The target is the bacterial very short patch repair endonuclease.

Target sequence: MTDVVSSEKRSQMMSGIRSKNTGPEMIVRRELHARGFRYRLHAKELPGKPDLVFPRYRCVVMVHGCFWHGHDCHLFKLPGTRVDFWLAKINRNRQRDIEVREALQAQSWRVLEVWECDLRASKKFGYIPLVDRIENWICAEGT

Starting minibinder: MDFSDFKTLDEAYDYFERNYPHFADILTREAVDELGFTLDELIAFIEFLAAYFERYEDVDNPDEISKDEVLYALRDFLKHFDGDY

In silico complex, binder last:
Amino acid sequence: MTDVVSSEKRSQMMSGIRSKNTGPEMIVRRELHARGFRYRLHAKELPGKPDLVFPRYRCVVMVHGCFWHGHDCHLFKLPGTRVDFWLAKINRNRQRDIEVREALQAQSWRVLEVWECDLRASKKFGYIPLVDRIENWICAEGT
Amino acid sequence: MDFSDFKTLDEAYDYFERNYPHFADILTREAVDELGFTLDELIAFIEFLAAYFERYEDVDNPDEISKDEVLYALRDFLKHFDGDY
């Protein structure tokens, strides 16, 4: 009961803390759109509310922060205190990611994960390689 | 530093404001109250930020972080801290 009300109140309060966009993610979205892809954002009716939904290709793209999703990369570093506390939170998120992927796949969605480390590397080296990889994946329907 | 030694939200916020001023410009004391931050949540955010600045060479200075990056980190924390998304 209180958790449901708390979540709704927190969502309402977040309206006062605006975030225009994450520059890298927006650039990737704009490039895909310019290439002719059409997508829905944050489809609430799908498991995990995927960041990008491409109905024509029956696929979704999930944009994951490397810290919260425990990605094995240089951007994953646990806080120096309360390590067991933080590992428990990260492992719960990893388990949810597995459940979401399985639920989406059970509904015949293909799932691609795009990681924060890829986005930040693209800011440094250019976005075309990342967008090329995403396009190739979207279009590579198990031929 | 063991941030779990803070005993009150005011103590934790004073540390947060001093060390992460660009975050405190957005997550003001009033916003912390309106969002219903508990002491545990603010401590966790401080722990998250300390690790954040150790893992990003491009943003390893809390005094030079952009507003867009601040908003991203804040929303990312609030979205994921309880495991909901």

All structures and binding outcomes described here are computational predictions, and none has been measured.

## Step 1: G36M, E47Y, G83D

Together, the binder replacements G36M, E47Y and G83D are expected to reduce affinity sharply. E47, on helix 4, hydrogen-bonds to target T81 and W86 and forms a salt bridge with R82, while both loop glycines only graze the target. Losing that carboxylate is a plausible cause, but the variant cannot be placed reliably, so its contacts are unknown. The starting design remains the parent sequence.

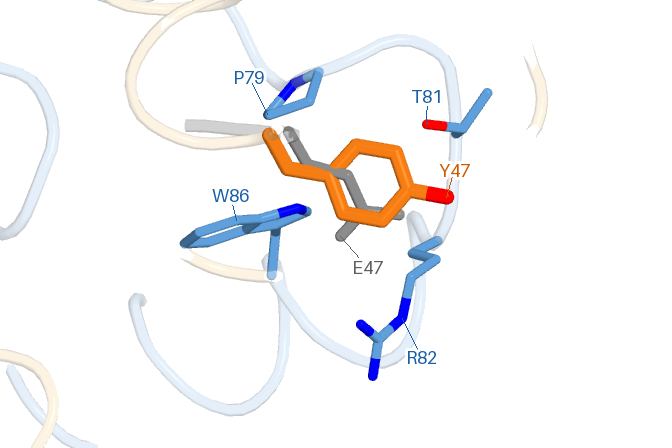
E47Y is shown with the old side chain in gray, the new one in orange, and target P79, T81, R82 and W86 in blue. Each close-up shows one of several predicted models, with close polar atoms joined by dashes; only those that persist from model to model count as bonds in the text.

## Step 2: L35R, A44E, R75Q, D82E

The combination of L35R, A44E, R75Q and D82E is computed to be strongly unfavorable. Charges replace the leucine against target M13 and the alanine against target W86. Although E44 pairs with target K89 and Q75 hydrogen-bonds to the target backbone, the binder shifts and its F81 leaves target W68, F85 and W86. The new polar contacts probably cannot repay that lost aromatic packing.

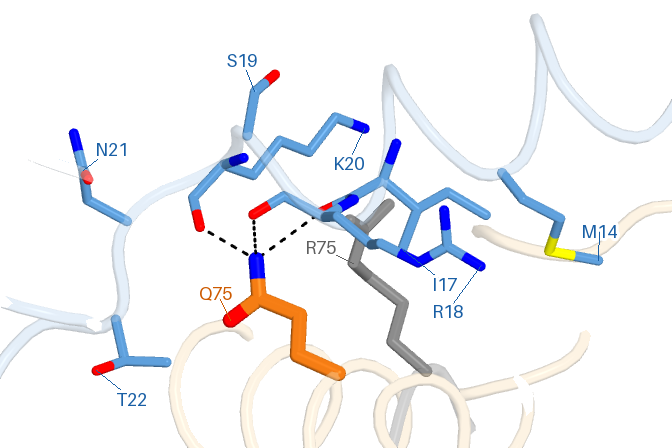
R75Q is shown beside target I17, R18 and K20.

## Step 3: L71E, D76E, H80N

L71E, D76E and H80N, all on helix 5, are expected to enhance affinity. L71 has no lasting partner, whereas E71 forms a salt bridge with target K20 and rests against T22. Binder K79 also gains a salt bridge to target D51. Positions 76 and 80 give up hydrogen bonds to target W68 and H69, so the new charge pairs may be what tips the balance. This variant becomes the parent sequence.

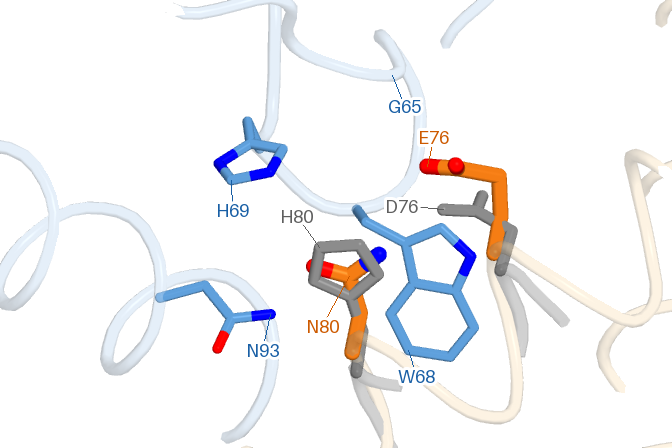
H80N and D76E appear with target G65, W68, H69 and N93.

## Step 4: A44V, D68Y, L74Y, D82Q

Introducing A44V, D68Y, L74Y and D82Q is predicted to be harmful. V44 reaches target F85 and Y74 reaches target M14, but the binder moves, and Y68 takes over the target G23 and P24 surface from binder Y72. Q82 also lacks the aspartate's salt bridge to target R10. Some of the added bulk seems merely to displace existing contacts.

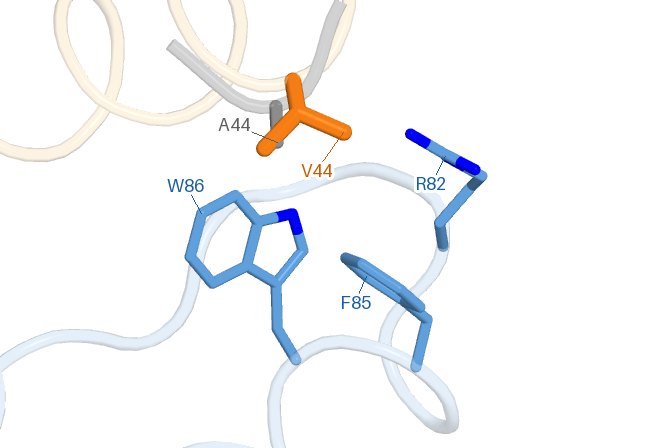
A44V is drawn with target R82, F85 and W86.

## Step 5: D40I, E41P, R55H

D40I, E41P and R55H are expected to reduce affinity. The two helix 4 acids pair with target R82 and R10, respectively, and neither successor holds a contact. H55 still hydrogen-bonds to the target backbone at L75. The missing salt bridges are the likelier explanation, and proline may also disturb the helix.

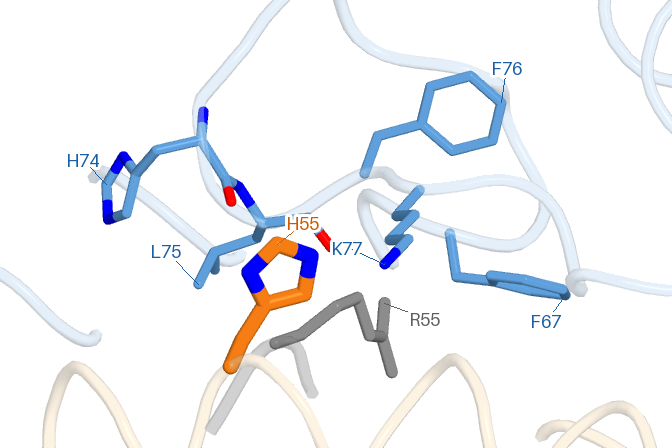
R55H is shown along target H74, L75, F76 and K77.

## Step 6: E47S, F77H, K79Y, F81Y

The set E47S, F77H, K79Y and F81Y is predicted to be very harmful. It removes the carboxylate that pairs with target R82 and the amine that pairs with target D51, and makes both rings against target W68 more polar. No dependable binding arrangement emerges, so the damage cannot be traced to any one replacement.

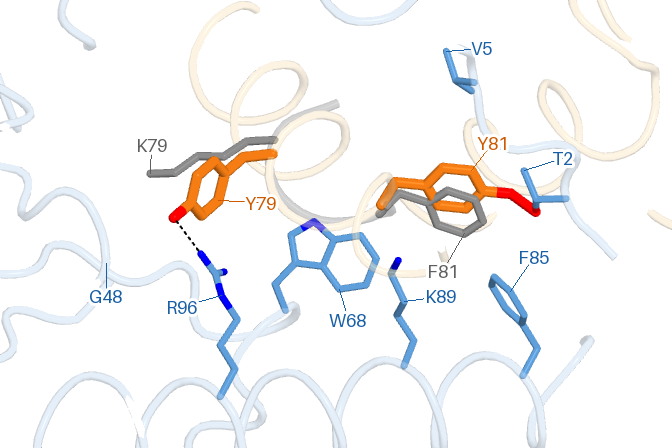
F81Y and K79Y appear with target residues including W68, F85, K89 and R96.

## Step 7: D2Q, E47M, E71N, F81Q

With D2Q, E47M, E71N and F81Q, the result is computed to be unfavorable. M47 still lies against target R82 and W86 but cannot supply the glutamate's hydrogen bonds or charge. N71 likewise stays beside target K20 without a salt bridge. Q81 hydrogen-bonds to target K89 but abandons W68, F85 and W86. Filling these sites with different chemistry appears insufficient.

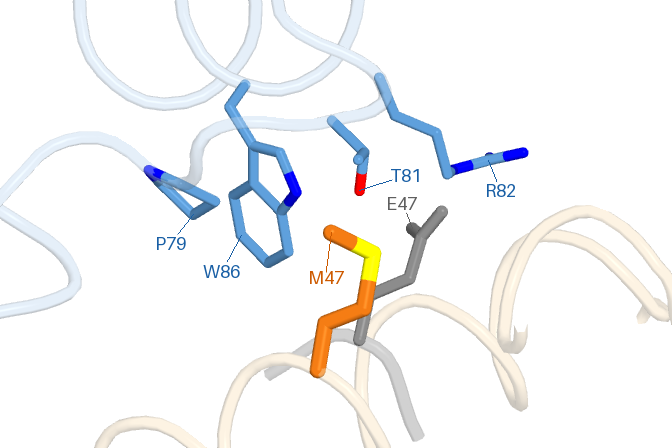
E47M is drawn among target P79, T81, R82 and W86.

## Step 8: E47V, N80W, Y85W

E47V, N80W and Y85W are together expected to reduce affinity. V47 touches target P79 and W86 but has no polar group to offer T81 or R82, and binder E41 loses its pairing with target R10. W80 lies against target W68 and K89, while W85 only skims the surface. The larger rings apparently do not make up for the polar losses on helix 4.

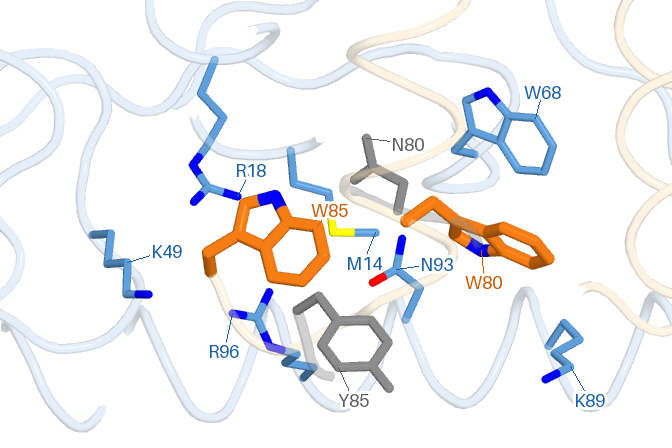
Y85W and N80W are shown with target W68, K89 and R96, with the old binder superimposed on the new pose.

## Step 9: D2S, F48L, Y72K, D82Q

Combining D2S, F48L, Y72K and D82Q is computed to be highly unfavorable. F48 spans target F67, W68 and W86, and the smaller leucine no longer reaches W86. K72 gives up the tyrosine's seat on target G23, P24 and E116, and Q82 loses the salt bridge to target R10. The binder shifts, perhaps because helices 4 and 5 each lose an aromatic support.

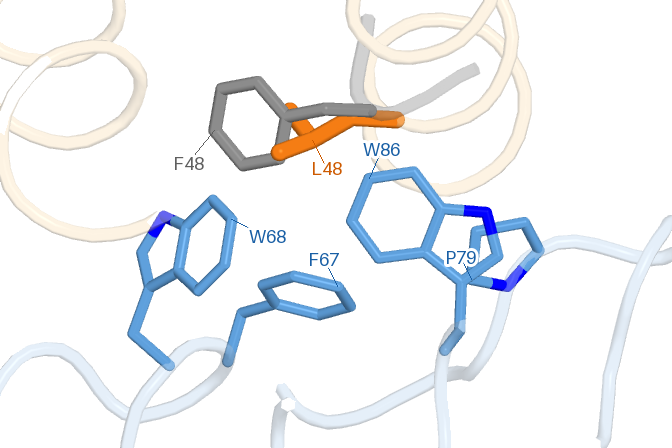
F48L is shown with target F67, W68, P79 and W86.

## Step 10: Y56F, Y72I, Y85S

The tyrosine replacements Y56F, Y72I and Y85S are predicted to be harmful. F56 settles against target R120, and position 85 has no stable contact before or after. The clearest loss is at 72, where isoleucine leaves target G23, P24 and E116, suggesting that a flat ring suits this patch. Salt bridges from binder E54 and R75 to target K77 and E25 also disappear.

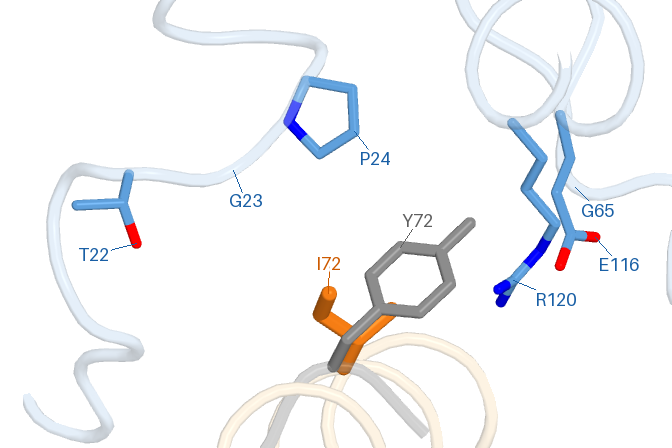
Y72I appears with target G23, P24 and E116.

## Step 11: A51F, E71Y, F77L

A51F, E71Y and F77L are expected to reduce affinity substantially. F51 extends the alanine's contact with target P79 to F67 and K77, but the binder is displaced and its E54 separates from target K77. Y71 cannot form the salt bridge to target K20, while L77 still meets target W68. Crowding at 51 and the lost charge pairs could both contribute.

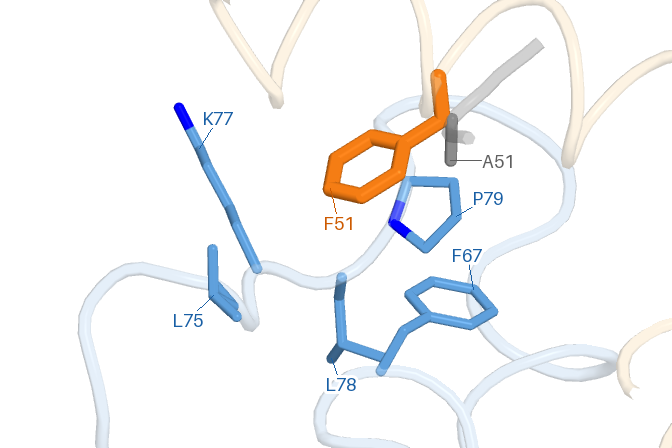
A51F is drawn beside target F67, K77 and P79.

## Step 12: E34H, G36K, E71R, L78R

E34H, G36K, E71R and L78R are predicted to be harmless but bring no clear gain, so the parent sequence stays that of step 3. R71 loses the salt bridge to target K20 and lies against G16 and T22, while R78 leaves target I17. New packing of binder H34 and E30 against target M14 and M13 may compensate. The charge pair at 71 thus looks dispensable in this setting.

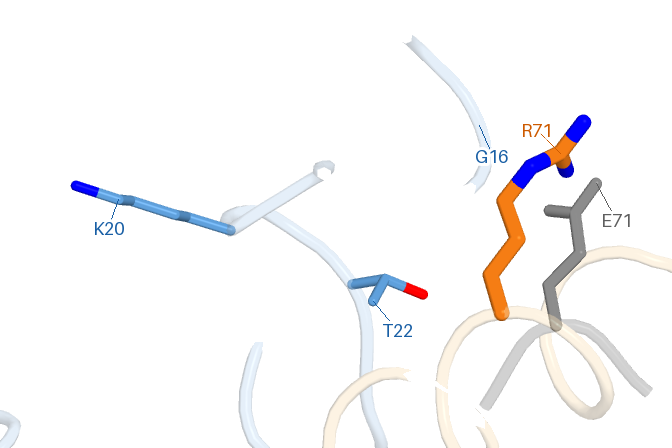
E71R is shown with target G16, K20 and T22.

## Step 13: E54L, R75I, N80V

The hydrophobic replacements E54L, R75I and N80V are computed to be strongly unfavorable. L54 and I75 forfeit salt bridges to target K77 and E25, and binder Y72 comes off target G23 and P24. I75 still meets target I17 and V80 still meets target W68, but nonpolar contact seems a poor substitute for the matched charges.

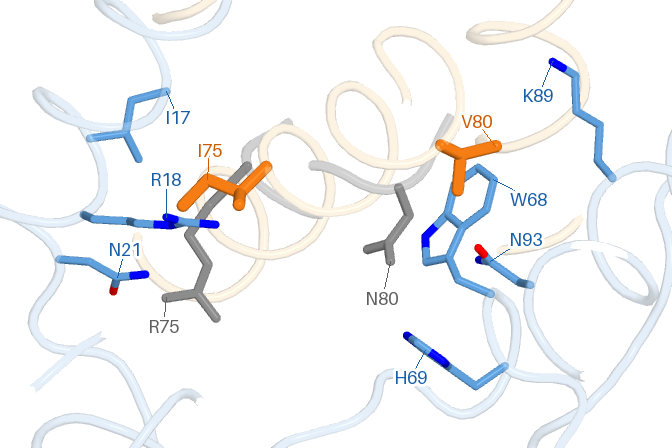
R75I and N80V appear with target I17, R18, W68 and K89.

## Step 14: D40Y, E54K, E76N, F81I

Making D40Y, E54K, E76N and F81I is expected to reduce affinity. Y40 trades a salt bridge with target R82 for contact with F85, and K54 puts a like charge beside target K77. I81 keeps the backbone hydrogen bond to target K89 but loses the aromatic cluster of W68, F85 and W86. Position 76 stays marginal, so the other replacements are the likelier causes.

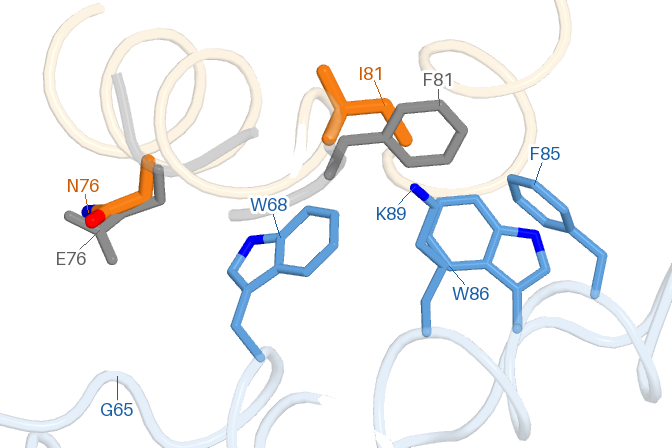
F81I and E76N are drawn with target W68, F85, W86 and K89.

## Step 15: L35M, F48Y, D82L

L35M, F48Y and D82L are predicted to be helpful. On helix 3, the longer, flexible M35 keeps target M13 and adds K9 and R10, with a backbone hydrogen bond to the latter. Y48 preserves the aromatic packing and adds a hydrogen bond to target W68. L82 exchanges its salt bridge with target R10 for packing against that residue. Broader coverage of the target's N-terminal helix may explain the gain, though no replacement is tested alone. All three enter the parent sequence.

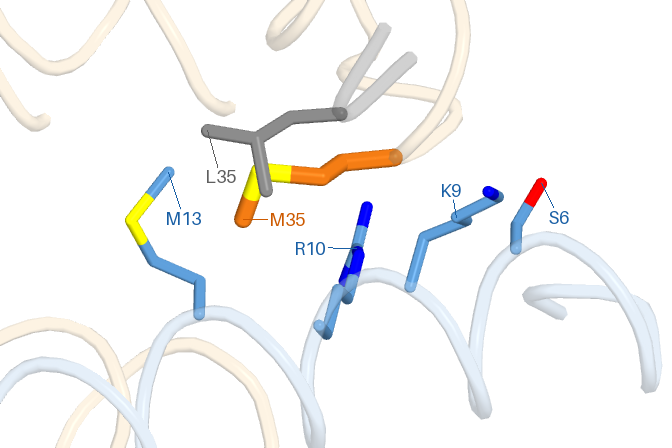
L35M is shown beside target S6, K9, R10 and M13.

## Step 16: S4T, A51V, R55A, D60K

The set S4T, A51V, R55A and D60K is computed to be favorable. V51 touches target F67, K77 and P79, as phenylalanine does in step 11, but its smaller size is presumably easier to accommodate. A55 rests on target L75 in place of the arginine's contacts with F67 and K77. T4 reaches target R82, and K60 has no lasting partner. Binder Y48 loses its hydrogen bond to target W68 and its contact with W86, so neither seems essential. All four replacements are carried forward.

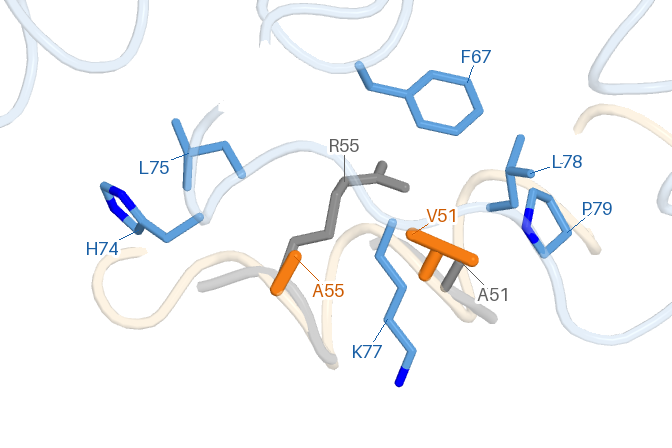
R55A and A51V appear with target F67, L75, K77 and P79.

## Step 17: E76V, L78I, K79Y, Y85H

Against the new parent sequence, E76V, L78I, K79Y and Y85H are expected to reduce affinity. Binder Y85 by now lies along target S7, R10, S11 and M14, and histidine gives up that site. I78 keeps target M14 but loses R10 and M13, while Y79 breaks the salt bridge to target D51. V76 still meets target W68, so the cost probably comes from the target's N-terminal helix and the lost charge pair.

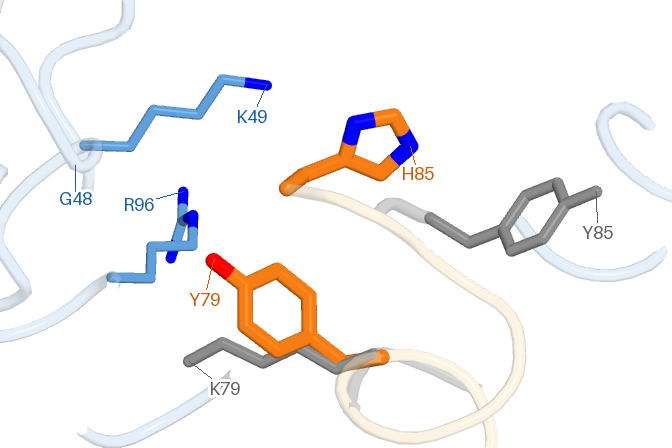
Y85H and K79Y are shown with target G48, K49 and R96, with the old binder overlaid on the new pose.

## Step 18: E47S, Y48W, E76K

E47S, Y48W and E76K are predicted to be markedly harmful. W48 regains contact with target W86, but the short S47 touches only target P79, losing the hydrogen bonds to T81 and W86 and the salt bridge to R82. K76 largely withdraws from target W68. The result fits the other replacements of E47, although each comes with further changes.

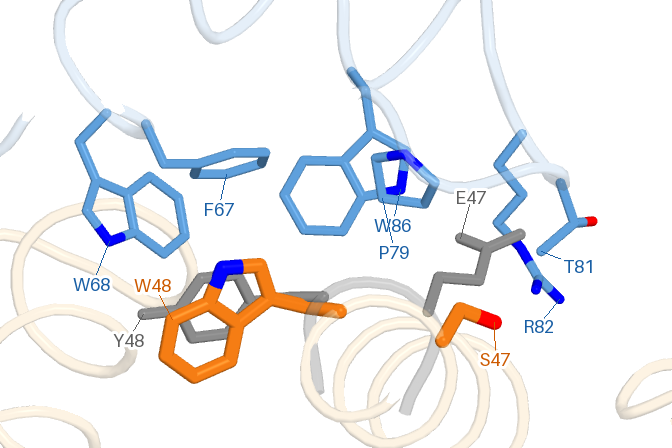
E47S and Y48W are drawn with target F67, W68, T81, R82 and W86.

## Step 19: T4H, D58W, K79Y

Together, T4H, D58W and K79Y are computed to be very unfavorable. H4 loses target R82, and W58 finds no stable partner. Y79 gives up the salt bridge to target D51 and lies against M14 and R18 instead, while binder I26, E34 and M35 lose contacts with target M13 or K9. The tyrosine's new packing apparently cannot offset these losses.

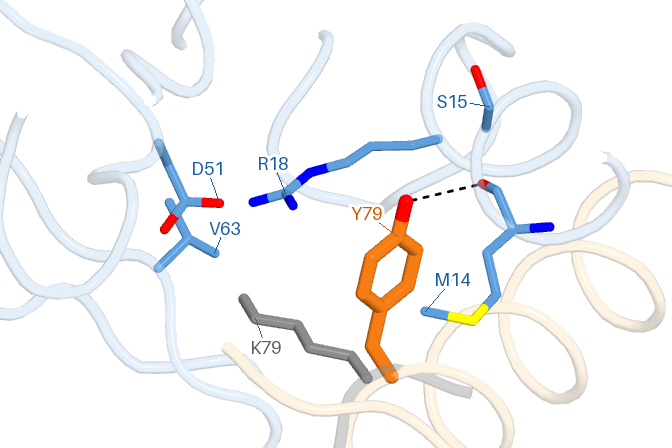
K79Y is shown with target M14, R18 and D51.

## The resulting design

The best design is the parent sequence from step 16. It carries L71E, D76E and H80N from step 3, L35M, F48Y and D82L from step 15, and S4T, A51V, R55A and D60K from step 16. Together they are expected to enhance affinity greatly over the start.

Final sequence: MDFTDFKTLDEAYDYFERNYPHFADILTREAVDEMGFTLDELIAFIEYLAVYFEAYEDVKNPDEISKDEVEYALREFLKNFLGDY

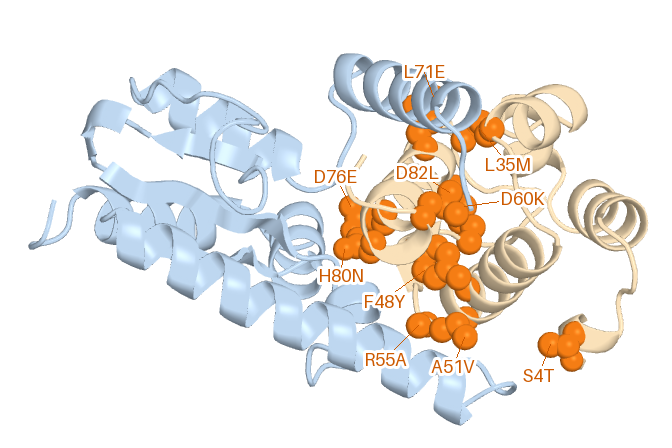
The whole final complex is shown with the target in pale blue, the binder in pale orange, and side chains that differ from the start as orange spheres.

The predictions favor an aromatic core on binder helices 4 and 5, with Y48, F77 and F81 meeting the patch formed by target F67, W68, F85 and W86. Modest nonpolar side chains at binder 44, 51 and 55 fit alongside, and binder Y72 covers target P24 and E116. The target's N-terminal helix is best met by the hydrophobic surfaces of binder M35, L74, L78, L82 and Y85.

Around this core, the predictions favor matched charges. Binder E47 has the most consistent support, pairing with target R82 while hydrogen-bonding to T81 and W86, followed by binder K79 opposite target D51. Binder D40, E41 and R75 complement target R82, R10 and E25, whereas the pairing of binder E71 with target K20 appears more negotiable.

Because the replacements always come in groups, these preferences are inferences. The designs predicted to bind best avoid removing the charges at binder 47 and 79, stripping the rings from 48, 72, 77 or 81, or adding bulk that moves the binder off its existing contacts.